Biochemist: The target is the C-terminal domain-containing bacterial protein of the Activator of Hsp90 ATPase homologue 1/2-like family, and the binder is an 80-residue minibinder.

Target: MSEFEIVRDYPQPRARVWRALTDPALVPRWTSTGRGGRPEGFATEVGTKFRFVGKPVPGWDGIVRCEILAADAPGLLSFSWRNQETDPPSTVTYHLTESGTGTRLTYRHTGFRGAGGFVMSRLLHRVRRRMLTEGLPGVLAETDW

Starting design: DYDYLLYILDFVFEDDPEAKKFVRKLLSDLENDDFFRKIDFEKSYKQFKETYDDDDDEYNLSMFAFFMFRELFKYFERKR

Folding the sequences together gives this model.
Amino acid sequence: MSEFEIVRDYPQPRARVWRALTDPALVPRWTSTGRGGRPEGFATEVGTKFRFVGKPVPGWDGIVRCEILAADAPGLLSFSWRNQETDPPSTVTYHLTESGTGTRLTYRHTGFRGAGGFVMSRLLHRVRRRMLTEGLPGVLAETDW
Amino acid sequence: DYDYLLYILDFVFEDDPEAKKFVRKLLSDLENDDFFRKIDFEKSYKQFKETYDDDDDEYNLSMFAFFMFRELFKYFERKR
């Protein structure tokens, strides 16, 4: 199985980073070009089924289907990820640890299967790295929340 | 239309030579597949852009590549 990991340090404390990662009003601001999928039905209780609702494209309704697998705010969130109901799920994990007065985020996406999974993992790695290095820092620095 | 696909791959994986090499090898196995050869990738991308309104061409091509590969791999899993 294929996987990727991104490690980033942010100057903000864990509570602020946690909120940016989990608040439905904030998540779309750092995913994509600020028009990322809006989380619907999100809660941090294990077993909660939620979804990211984005723009539909040919072959996909724009919905990522998720289920909370683990949660321990503000340091751990893990959820399953599938683009179609019939896809085998992959797993996203956020780990937030203190790094000085700031936060170290370890973002891991695991469980990509086969040759298709390898290609998907490399494309998602590229997209997610841009979100975490460009989008999220900008949102964290905003003063309107 | 295989040439348009190669254009997309060269652009999307410009900074990822391992992924680019892997995908090119995988697609060489599909080069003579009758269904694969009939796919009009340029038309498919134009249709994608009509519904996916993002100003960033790098992002648009990456998202198209993502969904295109997912559908192509589903096709080959069903044939096995």

How does it sit?

Structural biologist: The structures and binding effects here all come from computation, not experiment. Binder F13, F22, V23, F66, F69 and F73 cover a hydrophobic stretch of target helix, from A115 to L124. Binder D16, E58 and D56 form salt bridges with target R122, R126 and R130, respectively. Binder F48, Y52 and F67 meet V57 in a target loop.

Biochemist: What does F to I at position 22 do?

Structural biologist: Computed binding goes up sharply. In the binder's second helix, isoleucine touches target A115, F118 and V119, just as phenylalanine does. The smaller side chain may let its neighbors settle closer, since binder F13 gains target V119 and binder E18 pairs with target R122. This becomes the best design so far.

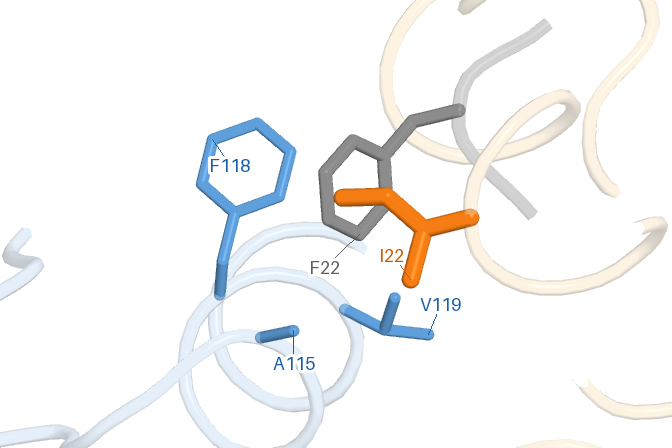
F to I at position 22 beside target A115, F118 and V119, with the old side chain gray, the new one orange and target residues blue. The close-ups each come from a single predicted structure, whose polar contacts are dashed; the text goes by what most predictions agree on, which may be fewer bonds.

Biochemist: On that design, what about E to V at position 18, A to D at 19, E to S at 58 and Y to W at 59?

Structural biologist: The mutant ranks far lower, with no reliable placement on the target. The changes remove the acids that pair with target R122 and R126, put charge at a packing position and enlarge the ring against target V127. Any of these could contribute, and none is kept.

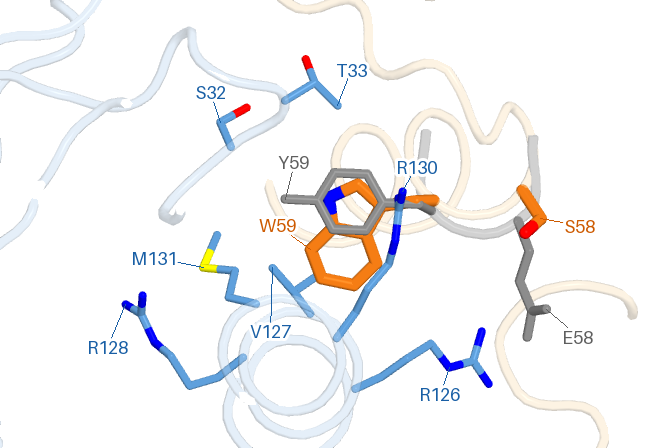
Y to W at 59 and E to S at 58, overlaid on the earlier pose near target R126, V127 and R130.

Biochemist: And Y to N at position 52, F to Y at 66, F to K at 67 and F to M at 69?

Structural biologist: That is a much poorer predicted binder, so it is dropped. Binder N52 gives up target V57, and K67 puts a charge against target V57 and W60. Binder Y66 adds a hydrogen bond to target W81 and M69 packs against target M120 and L123, but poorer hydrophobic cover of the loop may outweigh those gains.

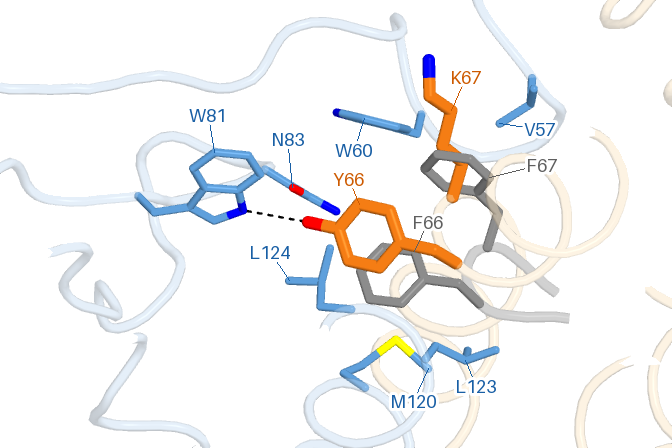
F to Y at 66 and F to K at 67, with target V57, W60, W81 and M120.

Biochemist: Suppose we take D to E at position 16, Y to L at 52, F to I at 66 and F to V at 69.

Structural biologist: These are expected to enhance affinity. Binder E16 keeps the salt bridge to target R122, while L52 only grazes the target loop. In the fifth helix, I66 holds target M120 and L123, and V69 nestles against target V119, M120 and L123, where phenylalanine makes little contact. Compact side chains may fit this helix better, though the credit is shared. All four enter the best design so far.

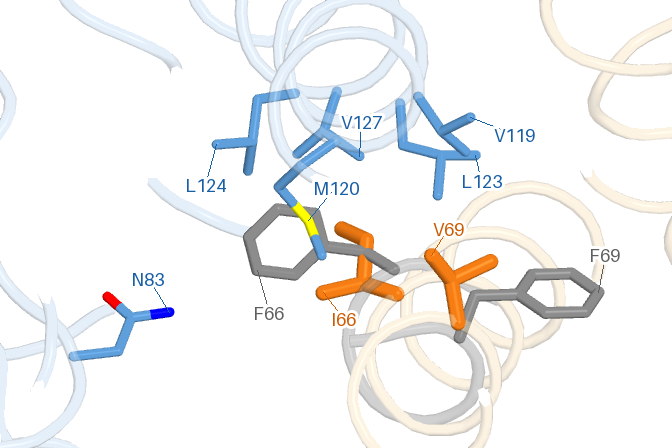
F to I at 66 and F to V at 69, facing target V119, M120 and L123.

Biochemist: How about T to I at position 51, D to P at 53 and D to S at 56?

Structural biologist: Computed binding falls steeply. Binder I51 touches target V57 but loses a backbone hydrogen bond to target K55. The loop changes remove salt bridges to target R35 and R130, so weaker charge pairing is a plausible cause. The changes are discarded.

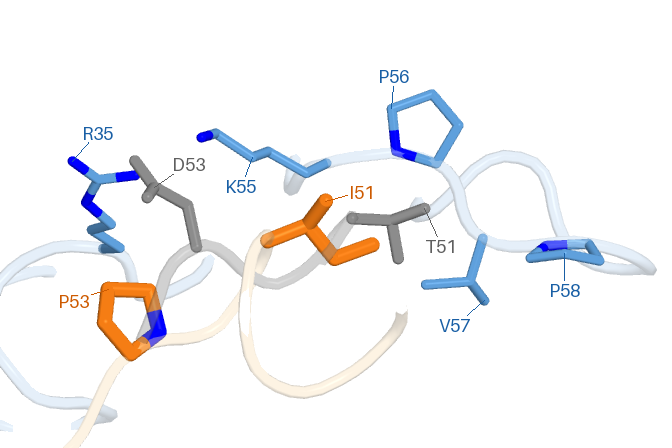
T to I at 51 and D to P at 53, near target R35, K55 and V57.

Biochemist: What comes of F to L at position 13, V to A at 23, E to D at 58 and R to N at 70?

Structural biologist: It ranks much lower and is set aside. The binder shifts, L13 loses target V119, and N70 lacks the arginine's salt bridge to target D87. Binder A23 still touches target V119, and D58 pairs with target R126 and R130. Lost reach at 70 may matter, but this mutant can't isolate it.

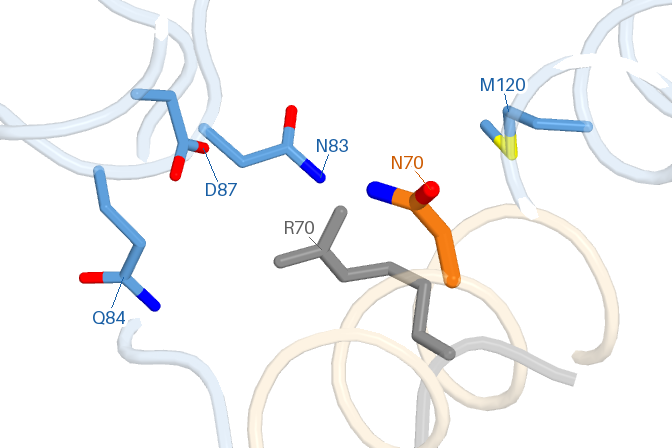
R to N at position 70, with target N83, Q84, D87 and M120.

Biochemist: And D to S at position 56 alone?

Structural biologist: That is expected to reduce affinity greatly, so aspartate stays. It rests on target T33 and pairs with target R130, which serine hardly reaches. Binder D54 takes over R130, while binder D53 loses its salt bridge to target R35. The loop seems to need an acid right at 56, which could also explain the earlier mutant containing this change.

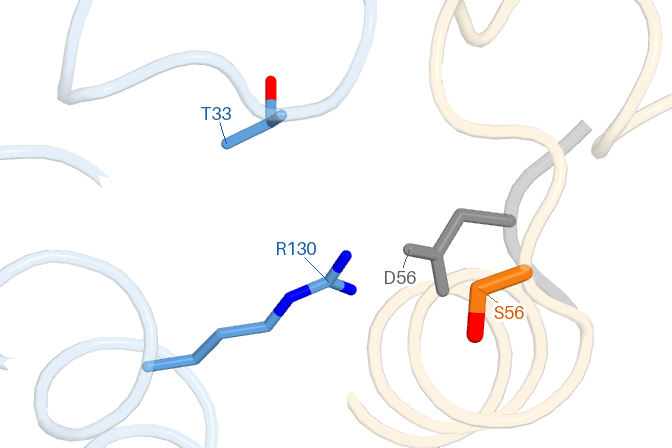
D to S at position 56, beside target T33 and R130.

Biochemist: What about V to N at position 12, E to R at 16 and Y to W at 59?

Structural biologist: The mutant is a far poorer predicted binder, with no dependable pose, and isn't kept. Binder V12 normally packs against target L123, and Y59 hydrogen-bonds to target S32. Both contacts are put at risk, and an arginine at 16 would probably repel target R122.

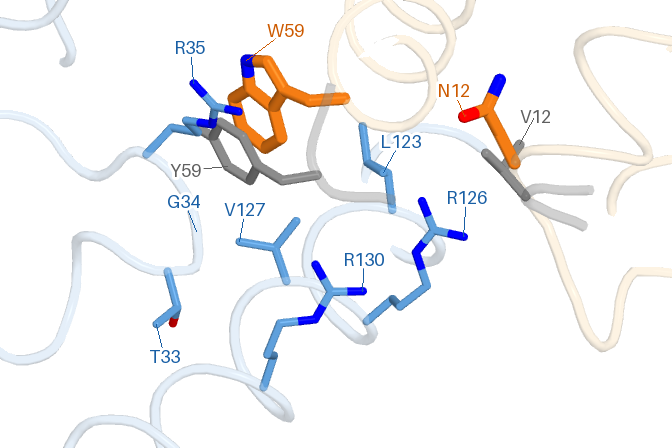
Y to W at 59 and V to N at 12, with target T33, L123 and R126.

Biochemist: What does F to Y at position 48 do?

Structural biologist: Computed binding drops a long way, so phenylalanine remains. Either ring, in the binder's fourth helix, lies against target V57 and P58. Binder Y59 loses its hydrogen bond to target S32, but other contacts appear, and the contacts don't explain so large a fall.

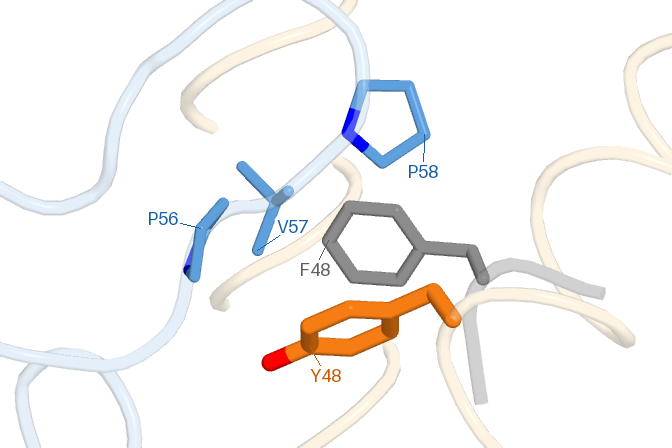
F to Y at position 48, against target P56, V57 and P58.

Biochemist: Take F to Y at position 11, D to P at 53, E to D at 58 and F to V at 67.

Structural biologist: The ranking is about level, and the best design so far stands. Position 11 only brushes target R126 either way. Binder P53 trades polar bonds with target R35 for packing, and V67 loosens contact with the target loop, while D58 pairs with target R130 as well as R126. These positions seem tolerant, although gains could be masking losses.

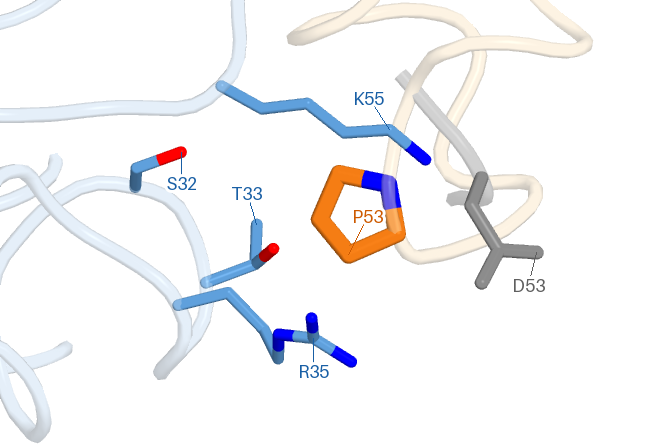
D to P at position 53, near target T33, R35 and K55.

Biochemist: And E to R at position 16, D to F at 56 and E to R at 58?

Structural biologist: Predicted affinity is greatly reduced, and no convincing complex emerges. These acids pair with target R122, R130 and R126. Removing them while adding arginines probably turns attraction into repulsion, so the acids stay.

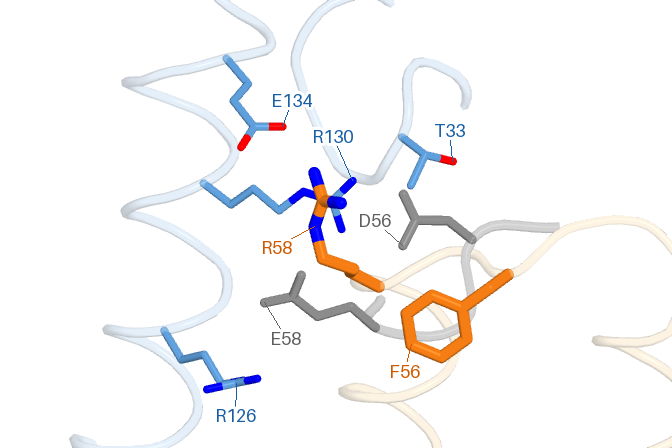
E to R at 58 and D to F at 56, overlaid on the earlier pose by target T33, R126 and R130.

Biochemist: What about R to S at position 70 by itself?

Structural biologist: It ranks far lower and goes no further. Serine still touches target M120 but loses target D87. Binder K74 picks up that salt bridge without rescuing the mutant, which suggests that arginine supplies more than a nearby charge.

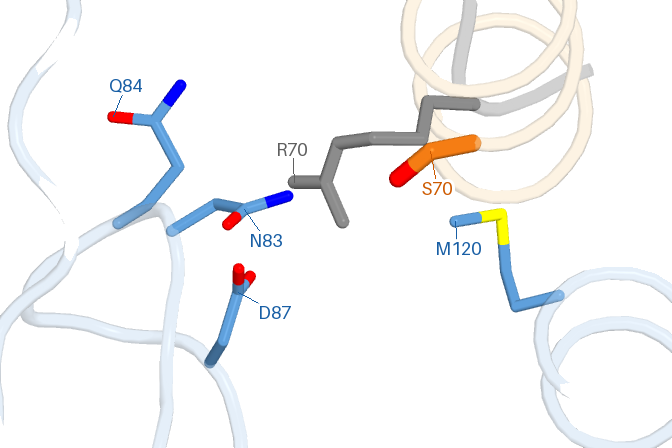
R to S at position 70, with target N83, D87 and M120.

Biochemist: How do F to Y at position 11, V to I at 23, D to M at 53 and F to H at 73 fare?

Structural biologist: Computed binding goes down heavily, and none is retained. Binder Y11 and I23 keep much the same contacts, but M53 loses the polar bonds to target R35. Binder H73 has no stable contact, whereas phenylalanine covers target A115, G116 and V119. Uncovering that nonpolar patch may be costly.

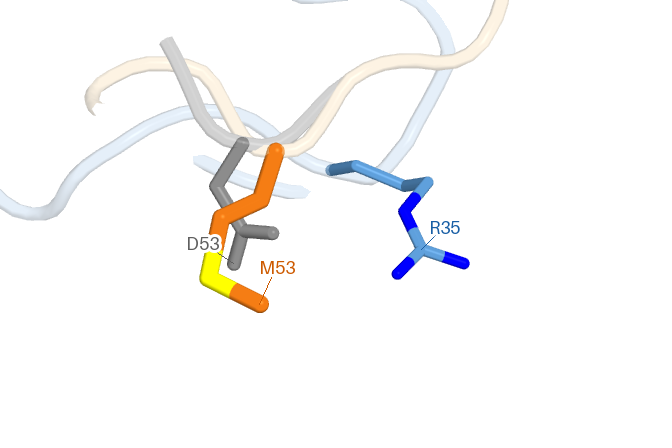
D to M at position 53 beside target R35, with the old binder overlaid on the new pose.

Biochemist: And F to D at position 13, F to W at 48 and R to K at 70?

Structural biologist: That gives a much poorer predicted binder whose position is uncertain, so it is left behind. Aspartate would bring charge to hydrophobic target V119 and L123. Tryptophan might crowd target V57 and P58, and lysine may not reproduce arginine's contacts. Their effects can't be separated.

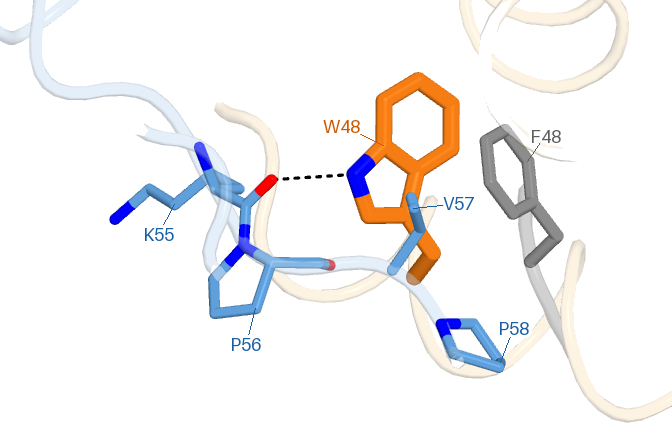
F to W at position 48, near target K55, P56, V57 and P58.

Biochemist: What happens with F to L at position 67?

Structural biologist: Computed binding is essentially unchanged. Leucine touches target W60 instead of P58 and G59, apparently exchanging one nonpolar contact for a comparable one. Phenylalanine stays.

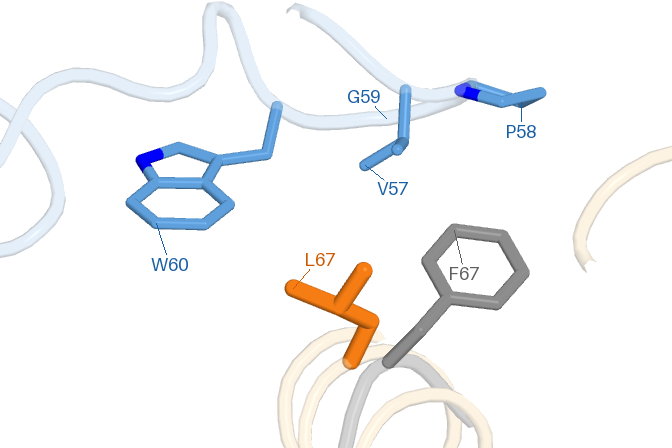
F to L at position 67, with target P58, G59 and W60.

Biochemist: And F to Y at position 73?

Structural biologist: It is expected to reduce affinity, so it isn't adopted. Tyrosine keeps target G116 but loses A115 and V119. The hydroxyl may keep the ring from settling onto this nonpolar surface.

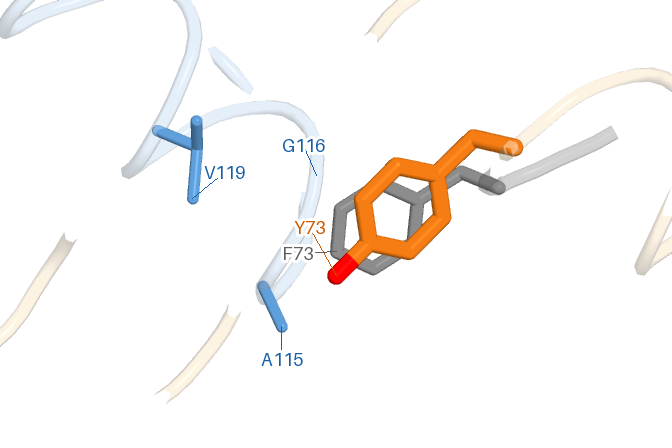
F to Y at position 73, facing target A115, G116 and V119.

Biochemist: What about R to V at position 70?

Structural biologist: The mutant ranks far lower, and arginine stays. Valine touches target M120, but the salt bridge to target D87 disappears and the binder shifts. Hydrophobic contact alone seems insufficient here.

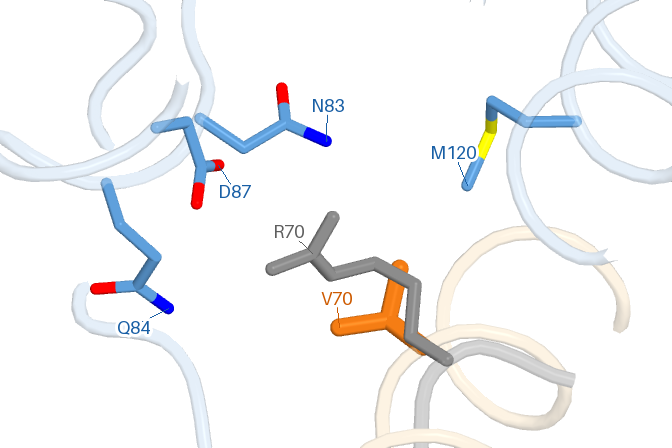
R to V at position 70, with target N83, D87 and M120.

Biochemist: Suppose we make F to L at position 13, D to E at 55 and S to T at 62.

Structural biologist: Computed binding goes up, and this becomes the best design so far. Binder T62, in the fifth helix, keeps serine's hydrogen bond to target R126 and adds packing against R126 and V127, plausibly through its methyl group. Binder L13 retains target L123 but not V119, and E55 makes no lasting contact. No change is isolated. Binder R70 also loses its salt bridge to target D87, so that bond can't be the whole reason arginine is favored.

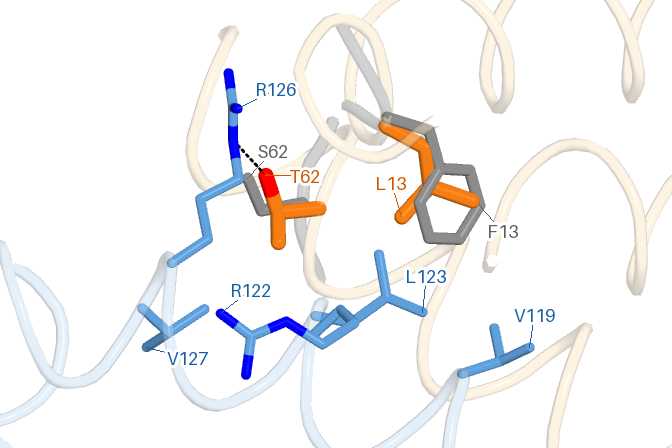
S to T at 62 and F to L at 13, with target L123, R126 and V127.

Biochemist: From there, what about L to W at position 13, D to A at 56, I to T at 66 and F to Y at 73?

Structural biologist: It is a far poorer predicted binder, lacking a trustworthy pose, and is dropped. Alanine can't pair with target R130, threonine brings polarity to target M120, L123 and L124, and tryptophan may crowd L123. Tyrosine at 73 also ranks lower when introduced alone, so several penalties may combine.

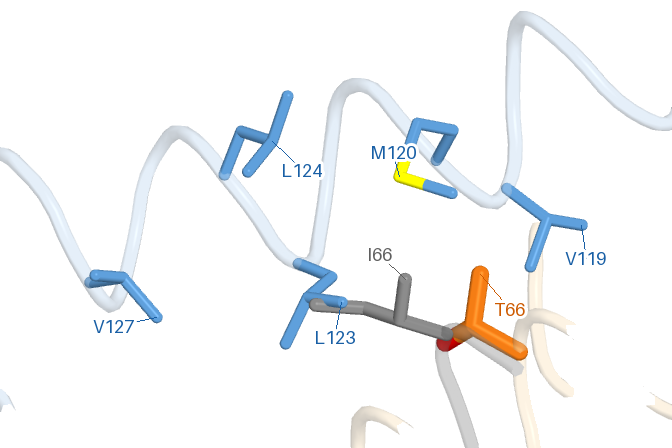
I to T at position 66, beside target M120, L123 and L124.

Biochemist: Which design is best overall?

Structural biologist: The one carrying L13, E16, I22, L52, E55, T62, I66 and V69. It ranks far above the start, and its interface is predicted with confidence.

Final design: DYDYLLYILDFVLEDEPEAKKIVRKLLSDLENDDFFRKIDFEKSYKQFKETLDDEDDEYNLTMFAIFMVRELFKYFERKR

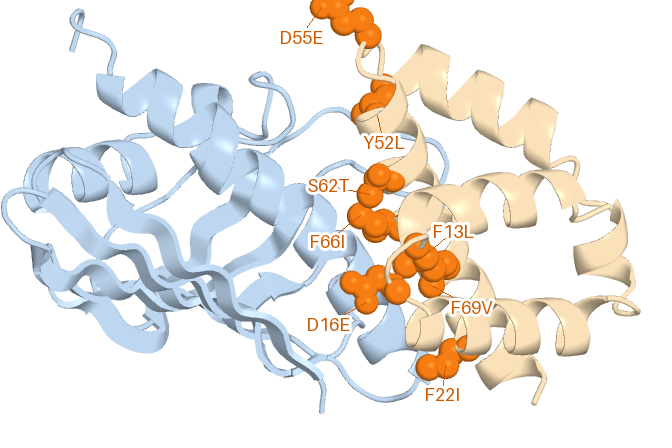
The final complex, with the target pale blue, the binder pale orange and side chains that differ from the start as orange spheres.

Biochemist: So what does this target want from a binder?

Structural biologist: The predictions favor compact hydrophobic side chains along the target helix from A115 to L124. Binder I22 has the clearest support, while L13, I66 and V69 are supported in combination with other changes. Beside them, the predictions favor acids at binder 16, 56 and 58, facing target R122, R130 and R126, and threonine at 62 to combine a hydrogen bond with packing.

They also favor phenylalanine at binder 48, against target V57, and at 73, against target A115 and G116, along with arginine at 70, by target N83 and M120. Binder 67 accepts leucine, and 11 and 53 seem to have some freedom.

What they argue against is losing the acid at 56, shortening the side chain at 70 or adding a hydroxyl to the ring at 48 or 73. On the weaker evidence of combined changes, also avoid positive charge opposite the target's arginines, polar groups on its hydrophobic helix and tryptophan at binder 59.